# Mutating a minibinder against dUTP diphosphatase

The target is dUTP diphosphatase from Thermotogota.

Target sequence: MNRTRFFAIEEALKPYKKHPEDAGWDLRAAASAEVEPWKTVAIDTGVSVMIPVGHVGICKARSGFGLKGLNVTAGVIDAGYRGRIHVVVQNLSDESIVIEKHERFAQILILPCLLSADFEIGEAPKDTERSASGFGSTGVK

Starting binder: GEEDLKEVEALVREMVKLGQSNPEARKKMRKAMKKLSPEQRLKIFQMMSAIINDESGNEASPGSSIAAFLATPAARDPAFFRAVRRVARSVLSS

Co-folded model of the target and the binder:
């Protein structure tokens, strides 16, 4: 089966995608949470997921909270993970930030990923135009 | 230049250290951050988060997330260097 399947502990917590072409599904807080200044807190979404093999879940912040100083550390959700999704947030402001019960605060993207790789000792060949110049430089030899 | 990036990284690391333990530094930081554009404010928050994640060994953001941030064109913006220096001047001076 190649479809993502979301499970929520209550109807109000079902992941939401406003437009079919949007990359991510919105996640809500299962309970109200207060994130004190400079604290890192895991927020329960009440959602679990069956991600198809060859794909990965990535959690990201919603922009409105970012401007307040609430950052989401990206969570990698493996295809085999069946626990409830918790989104880790960091409050880098000097005031408490409240996430209300059922408030949308994060989103999850489901992306294809490669599961296999070859390994070599050394550095990657410098055989592309970008090579080791990652800062917008050009003309690398 | 690379010397600017090294200075900026060192300044932000010091700000993170103070923010983790000093409520007065947090307050100074908020005041200075409010004078910045939304874009520069978000960049500084992103950099601080990356440093915190690297230092904690957070599984959600393993490896070189601060290194990835520093490799972006956004991190090499002269306006960003000036924004960091302004906030650091407010927070690190006593």
């Amino acid at each position: 089966m190649n479809r993502t399947r979301f499970f929520a502990i209550e109807e109000a917590l079902k992941p939401y995608k406003k437009h079919p072409e949007d990359a991510g599904w919105d996640l809500r807080a299962a309970a109200s949470a207060e994130v004190e200044p400079w604290k890192t807190v895991a927020i329960d979404t009440g959602v679990s997921v069956m991600i198809p093999v060859g794909h990965v879940g990535i959690c990201k912040a919603r922009s409105g909270f970012g401007l307040k100083g609430l950052n989401v550390t990206a969570g990698v959700i493996d295809a085999g993970y069946r626990g409830r999704i918790h989104v880790v947030v960091q409050n880098l402001s000097d005031e408490s930030i409240v996430i209300e019960k059922h408030e949308r605060f994060a989103q999850i993207l489901i992306l294809p990923c490669l599961l296999s790789a070859d390994f070599e000792i050394g550095e990657a060949p410098k055989d592309t135009e970008r090579s080791a110049s990652g800062f917008g430089s050009t003309g690398v030899k | 230049g690379e010397e600017d990036l090294k200075e900026v990284e060192a300044l932000v690391r010091e700000m993170v250290k103070l923010g983790q333990s000093n409520p007065e530094a947090r307050k100074k930081m908020r005041k200075a951050m409010k004078k910045l554009s939304p874009e520069q404010r978000l960049k500084i928050f992103q950099m601080m988060s990356a440093i915190i994640n690297d230092e904690s060994g957070n599984e959600a953001s393993p490896g070189s997330s601060i290194a990835a941030f520093l490799a972006t064109p956004a991190a090499r913006d002269p306006a960003f260097f000036r924004a960091v220096r302004r906030v650091a001047r407010s927070v690190l001076s006593s």

Every structure and binding outcome here is a computational prediction, and none has been measured in an experiment.

## Step 1: Leu42 to Ile, Ala71 to Gln

Prediction places the binder with Leu42 to Ile and Ala71 to Gln level with the starting design, which remains the template, the best design so far. Leu42, in the binder's third helix, rests against target Gly66 and Leu67. Isoleucine, equally hydrophobic but branched nearer the backbone, keeps only Leu67. In the fourth helix, Gln71 newly reaches target Phe135, so a small loss and gain may cancel.

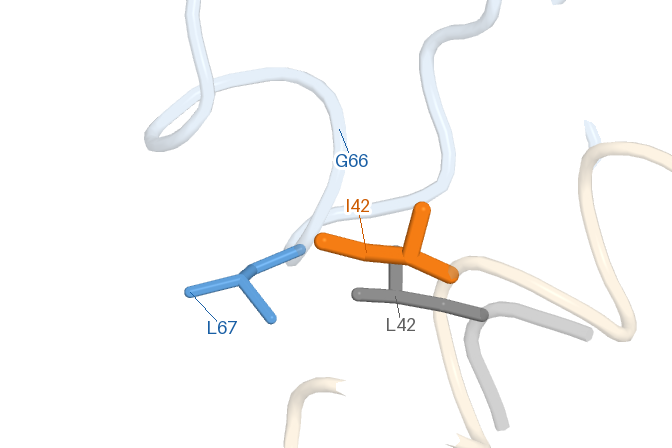
Leu42 to Ile beside target Gly66 and Leu67, with the old side chain gray, the new one orange and target residues blue. Throughout, dashed lines are the polar contacts of just the one model drawn; the text goes by what most predictions agree on, which may be fewer bonds.

## Step 2: Ala60 to Gln, Arg76 to Ala

I'd call Ala60 to Gln with Arg76 to Ala neutral for predicted binding, so the template stays. Both lie in binder loops. Position 60 loses a faint touch on target Thr73, and shortening Arg76 removes its packing against target Phe135. Neither contact seems essential.

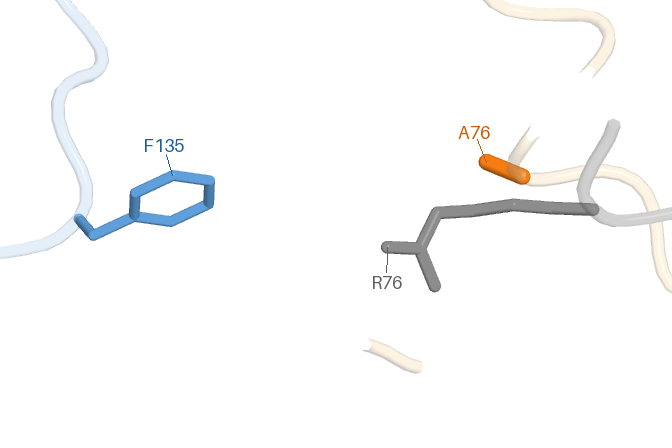
Arg76 to Ala near target Phe135.

## Step 3: Val16 to Asn, Phe45 to Lys

For the variant with Val16 to Asn and Phe45 to Lys, predicted affinity falls sharply, and no reliable binding arrangement emerges. In the template, Phe45 of the third helix lies against target Gly69 and Leu92, a surface offering lysine's charge no obvious partner. Val16, in the first helix, only grazes target Trp38, but a polar replacement could disturb the binder's own packing. Either mutation could be responsible.

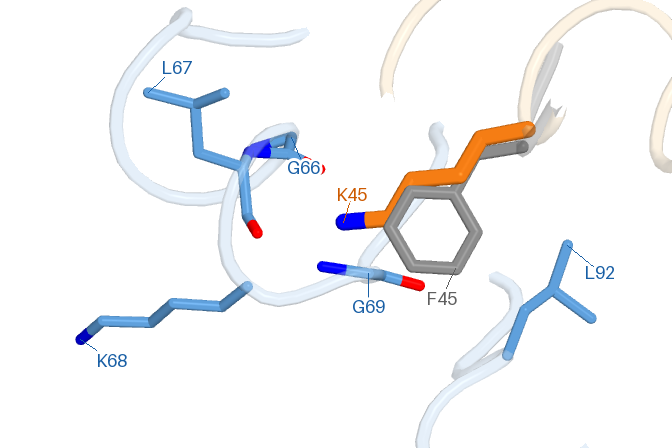
Phe45 to Lys, overlaid on the template's pose, with target Gly66 through Gly69 and Leu92.

## Step 4: Phe45 to Met, Pro73 to Thr

If the binder acquires Phe45 to Met and Pro73 to Thr, the complex is expected to be about as stable as before, and the template is unchanged. Met45 holds on to target Gly69 but loses Leu92, while loop position 73 has no lasting target contact either way. A flexible hydrophobic side chain can apparently stand in for the ring.

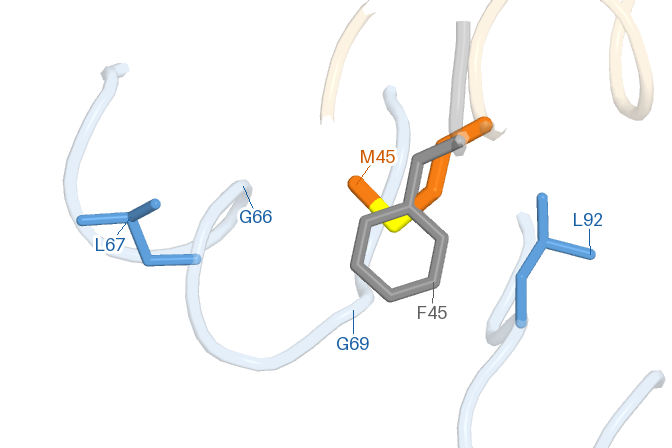
Phe45 to Met among target Gly66, Leu67, Gly69 and Leu92.

## Step 5: Ser49 to Lys, Ile52 to Thr

Ser49 to Lys with Ile52 to Thr is strongly unfavorable for predicted binding, leaving no trustworthy model of the complex. Both positions face target strands from the third helix: Ser49 hydrogen-bonds to target Asn71 and Gln90, and Ile52 packs against target Trp38 and Gln90. Lysine may be too long for this space, and threonine offers the tryptophan less hydrophobic surface.

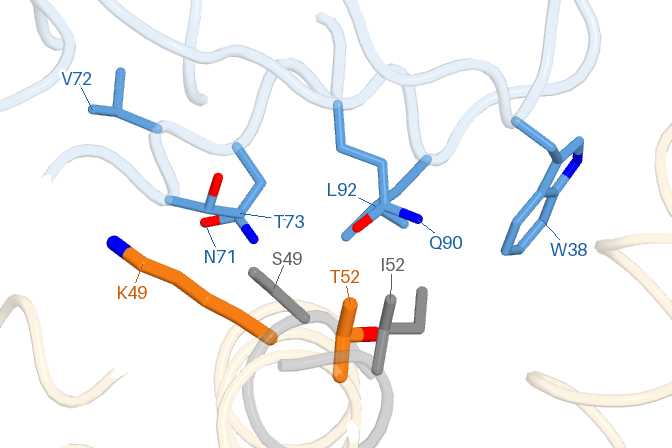
Ser49 to Lys and Ile52 to Thr facing target Trp38, Asn71, Thr73, Gln90 and Leu92.

## Step 6: Pro38 to Leu, Asn53 to Thr

The variant with Pro38 to Leu and Asn53 to Thr is predicted to lower affinity, and its placement on the target is uncertain. Binder Pro38, near the start of the third helix, brushes target Leu67. Further along, Asn53 sits against target Thr73 and hydrogen-bonds to target Gln90. Threonine may lack the reach for that role, though the leucine could also be at fault.

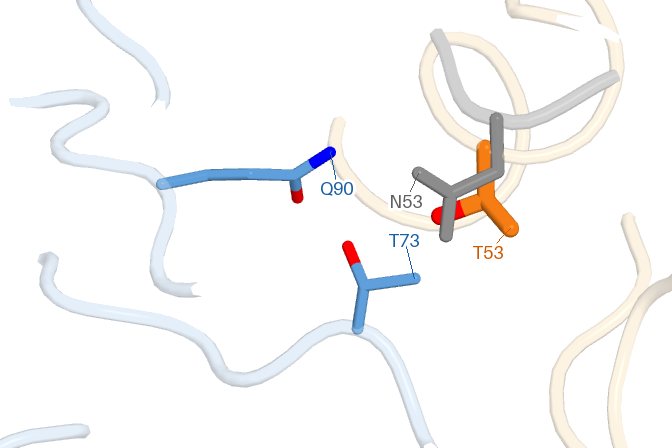
Asn53 to Thr beside target Thr73 and Gln90.

## Step 7: Val16 to Met, Arg76 to His

Val16 to Met with Arg76 to His ranks far below the template in predicted binding, with no dependable pose. Binder Arg76 loses little by leaving target Phe135, judging from step 2, so suspicion falls on Val16. Its light touch on target Trp38 hardly explains the drop. It may instead support the binder's fold, although it is not tested alone.

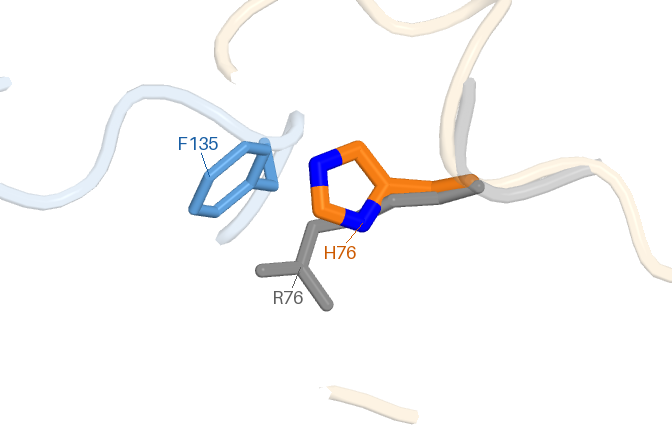
Arg76 to His, overlaid on the template's pose, near target Phe135.

## Step 8: Gln46 to Glu, Ser49 to Gly

I'd call Gln46 to Glu with Ser49 to Gly a winner for predicted binding, and this variant becomes the template. In the third helix, Glu46 just reaches target Asn71, where glutamine had no lasting contact. Gly49 gives up serine's hydrogen bonds and lightly touches target Asn71, Gln90 and Leu92. Removing the side chain may let the helix settle closer, consistent with lysine's poor showing in step 5, but the credit belongs to the pair.

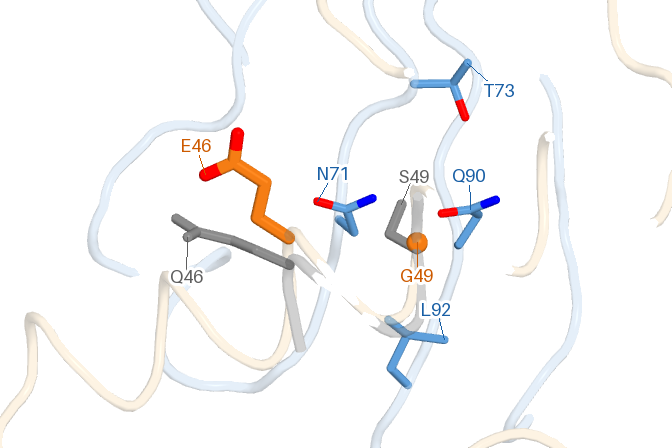
Ser49 to Gly and Gln46 to Glu opposite target Asn71, Thr73, Gln90 and Leu92.

## Step 9: Arg26 to Phe, Pro38 to Lys

With Arg26 to Phe and Pro38 to Lys, predicted affinity drops steeply and the pose becomes unreliable. Arg26, in the binder's second helix, lies against target Pro37, Trp38 and Asp94. Arginine suits this mixed surface, having both a hydrocarbon stem and a positive tip, whereas phenylalanine offers nothing to an acid. Lys38 replaces a proline packed on target Leu67 and puts positive charge at a helix's start, where it is generally unfavorable.

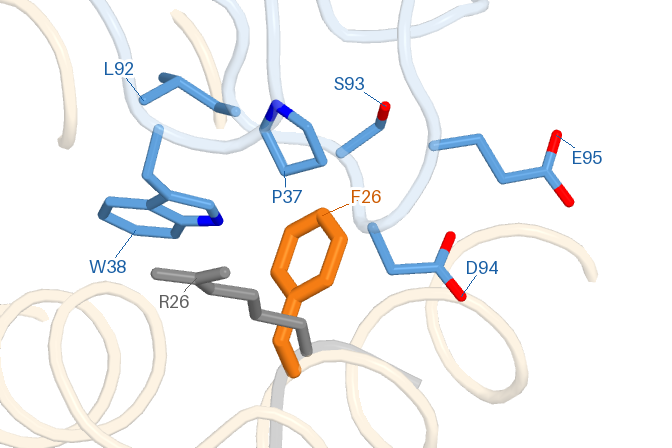
Arg26 to Phe, overlaid on the template's pose, with target Pro37, Trp38 and Leu92 through Glu95.

## Step 10: Arg41 to Gln, Phe45 to Tyr

Once the binder acquires Arg41 to Gln and Phe45 to Tyr, the complex is predicted to be more stable, and both mutations enter the template. In the third helix, Gln41 packs against target Leu67, which arginine only skimmed. A shorter, neutral side chain plausibly fits better beside that leucine and the positive target Lys68. Tyr45 keeps the ring on target Gly69 and Leu92, though it loses the template's contact with Lys68.

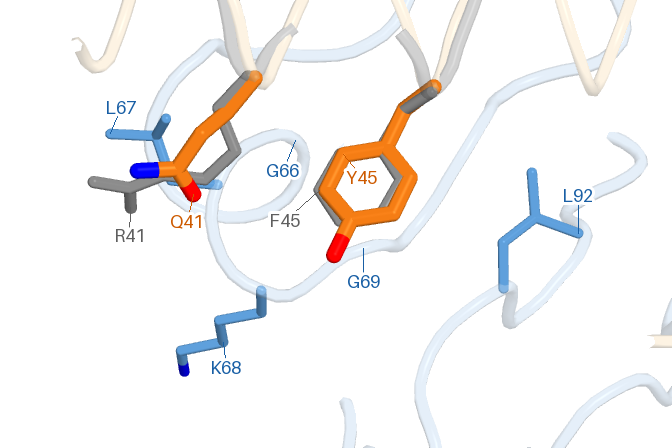
Phe45 to Tyr and Arg41 to Gln with target Gly66 through Gly69 and Leu92.

## Step 11: Gln41 to Arg, Glu59 to Asp

Gln41 to Arg with Glu59 to Asp is highly unfavorable in the prediction. The restored Arg41 again only skims target Leu67, and Asp59, in a binder loop, brushes target Ala74 through Val76. The binder shifts: its Met29 leaves target Trp38, and its Asn53 trades hydrogen bonds to target Thr73 and Gln90 for one to Asn71. This supports glutamine at 41, although Asp59 may contribute to the loss.

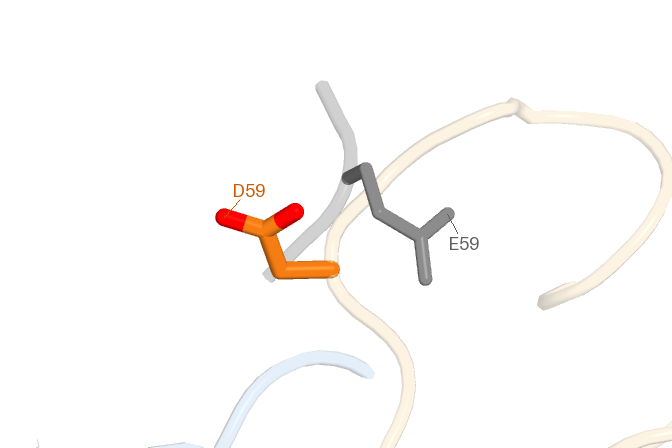
Glu59 to Asp, with no target residue near enough to draw.

## Step 12: Gln20 to Arg, Lys27 to Arg

The variant with Gln20 to Arg and Lys27 to Arg is predicted to preserve affinity, so the template stands. Position 20, in the first helix, still packs against target Trp38, and position 27, in the second, against target Asp94. Arginine's flat end can rest on a ring much as glutamine's amide does, and it retains lysine's charge beside the acid.

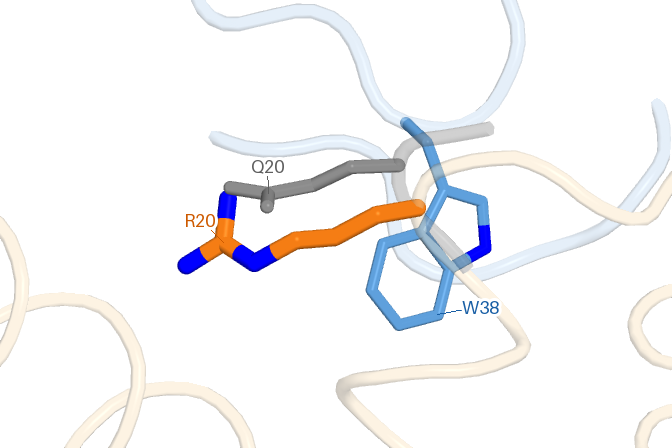
Gln20 to Arg against target Trp38.

## Step 13: Gln20 to Lys, Arg30 to Glu

Prediction places Gln20 to Lys with Arg30 to Glu below the template. Lys20 has only a weak touch on target Trp38. In the second helix, Glu30 still packs on target Asp94 and hydrogen-bonds to its backbone, but it brings negative charge close to both Asp94 and neighboring Glu95. Repulsion is a likely cost, alongside the looser tryptophan contact.

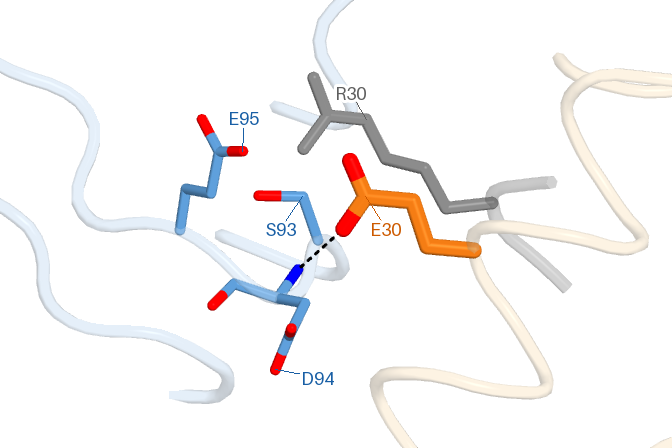
Arg30 to Glu beside target Ser93, Asp94 and Glu95.

## Step 14: Tyr45 to Phe, Ile52 to Leu

I'd call Tyr45 to Phe with Ile52 to Leu neutral for predicted binding, and neither is kept. Phe45 covers target Gly69 and Leu92 as tyrosine does, suggesting that the hydroxyl adds little and that Gln41 matters more to the gain in step 10. Leu52 exchanges firm packing on target Trp38 for light touches on Trp38, Gln90 and Leu92.

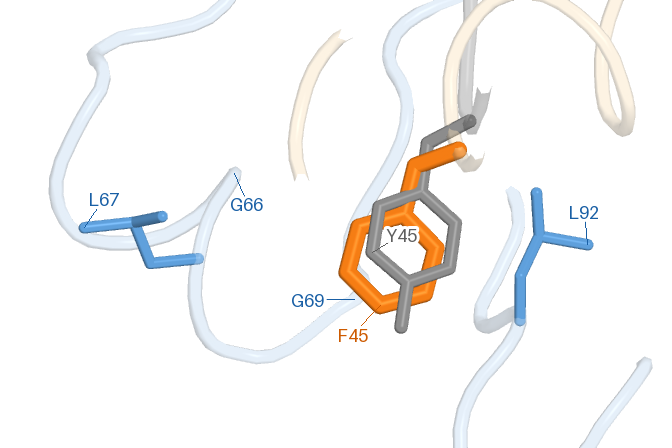
Tyr45 to Phe among target Gly66, Leu67, Gly69 and Leu92.

## Step 15: Met15 to Ile, Arg30 to Gly

For Met15 to Ile with Arg30 to Gly, predicted affinity stays about level, and the template is retained. Ile15, in the first helix, loses a slight contact with target Trp38, and Gly30 hardly reaches target Asp94. The pose shifts, costing binder Asn53 its hydrogen bonds, but binder Lys34 forms a salt bridge with target Glu95, which may compensate. Removing the positive charge at 30 seems easier to tolerate than reversing it.

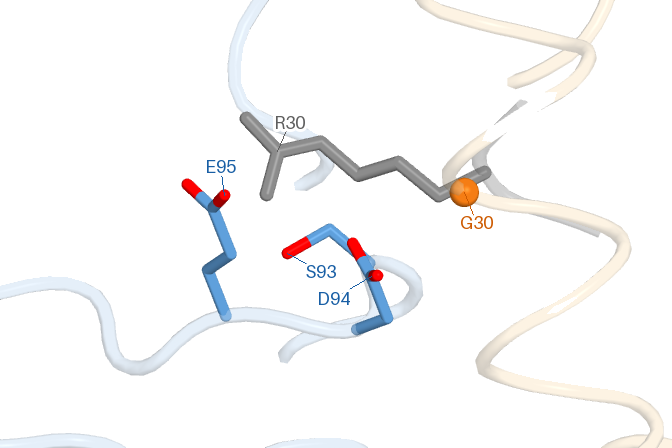
Arg30 to Gly beside target Ser93, Asp94 and Glu95.

## Step 16: Glu2 to Leu, Ile52 to Val

If the binder acquires Glu2 to Leu and Ile52 to Val, the complex is expected to be less stable. Position 2, in the first helix, stays clear of the target, which points toward the valine. One carbon smaller than isoleucine, it only brushes target Trp38 and nearby residues. Binder Met29 also leaves that ring, and binder Asn53 loses its hydrogen bonds. Since leucine is tolerated and threonine fares poorly, position 52 appears to need hydrophobic bulk.

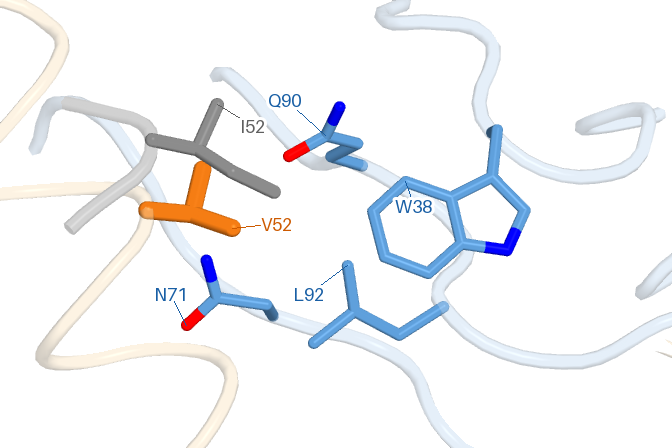
Ile52 to Val facing target Trp38, Asn71, Gln90 and Leu92.

## Step 17: Arg26 to Met, Glu46 to Gln

Arg26 to Met with Glu46 to Gln is very unfavorable for predicted binding, and no convincing pose remains. Methionine could mimic Arg26's stem against target Trp38, but not its charge near target Asp94. Gln46 removes the acid that grazes target Asn71, undoing part of step 8. Both replacements of Arg26 fare badly, which suggests it matters, though each comes with a second mutation.

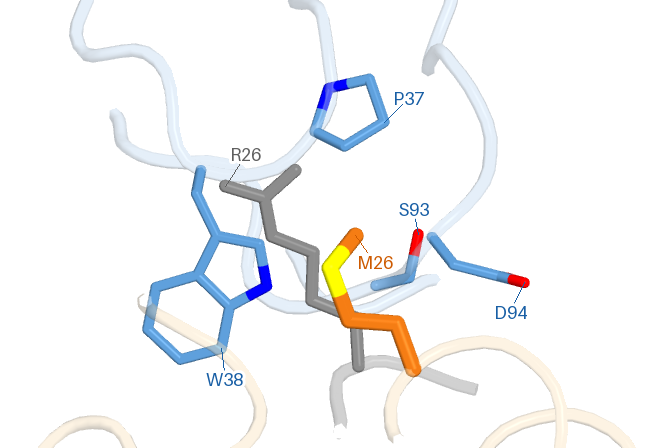
Arg26 to Met with target Pro37, Trp38, Ser93 and Asp94.

## Step 18: Pro38 to Asp, Asn53 to Gln

The variant with Pro38 to Asp and Asn53 to Gln is predicted to enhance affinity and becomes the template. Binder Asp38 packs on target Leu67 as proline did. Gln53 stays against target Thr73 but lacks asparagine's hydrogen bonds to Thr73 and Gln90, so the contacts do not explain the gain. Helix stability might: aspartate suits a helix's first turn better than leucine or lysine, and glutamine favors helices more than asparagine or threonine.

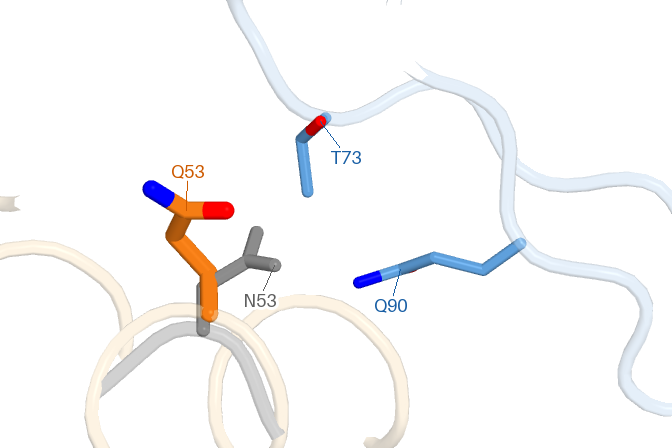
Asn53 to Gln beside target Thr73 and Gln90.

## Step 19: Ile51 to Thr, Gly57 to Ala

Ile51 to Thr with Gly57 to Ala ranks level with the template in predicted binding, and neither is adopted. Position 51, in the third helix, and position 57, in a loop, make no lasting target contact before or after. Binder Gly49 loses a backbone hydrogen bond to target Gln90, at no evident cost.

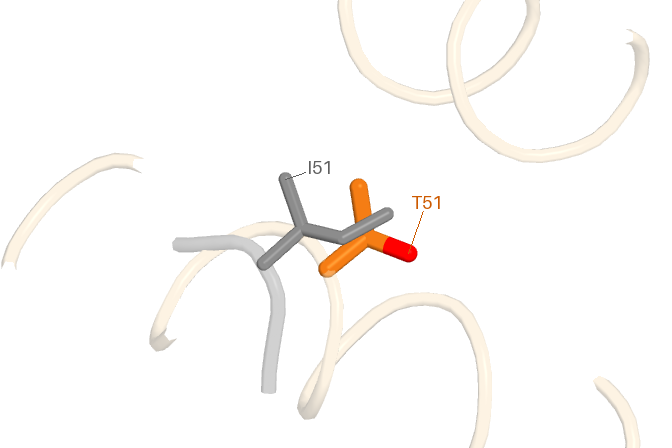
Ile51 to Thr, with no target residue close enough to show.

## The final design

The best design is the template from step 18, carrying Pro38 to Asp, Arg41 to Gln, Phe45 to Tyr, Gln46 to Glu, Ser49 to Gly and Asn53 to Gln, all in the third helix. It is predicted to bind far better than the starting design, with a confidently modelled interface.

Final binder: GEEDLKEVEALVREMVKLGQSNPEARKKMRKAMKKLSDEQQLKIYEMMGAIIQDESGNEASPGSSIAAFLATPAARDPAFFRAVRRVARSVLSS

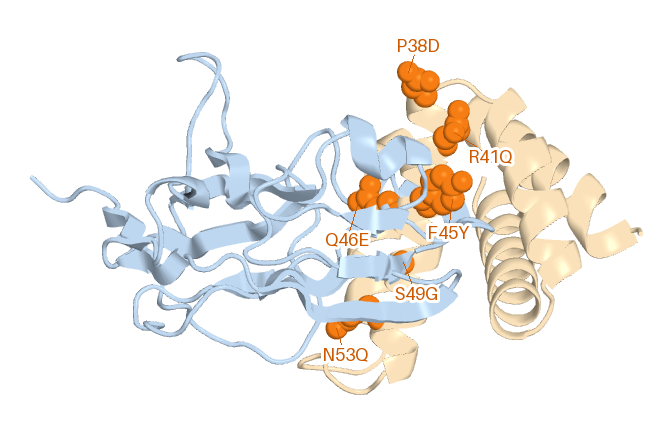
The whole final complex, with the target pale blue, the binder pale orange and side chains that differ from the start as orange spheres.

## What this target wants

The predictions favor a third helix laid across the target's Leu67, Gly69, Leu92 and Trp38. On the binder, that means neutral Gln41 and hydrophobic Leu42 against the first of these, an aromatic ring at 45 (methionine is also tolerated), Met48 against target Leu92, and isoleucine or leucine at 52. Glycine at 49, paired with Glu46, lets the backbone approach target Gln90. Asp38 and Gln53 are favored together at the ends of this stretch.

From the binder's first two helices, Gln20, Arg26 and Met29 gather around target Trp38, while Arg26, Lys27 and Arg30 meet target Asp94. Contact with target Phe135 appears dispensable.

The predictions discourage an acid at binder position 30, positive charge at 38, 41, 45 or 49, a smaller side chain at 52, and replacing Val16 or Arg26. Because every step changes a pair of residues, these preferences for single positions remain inferences.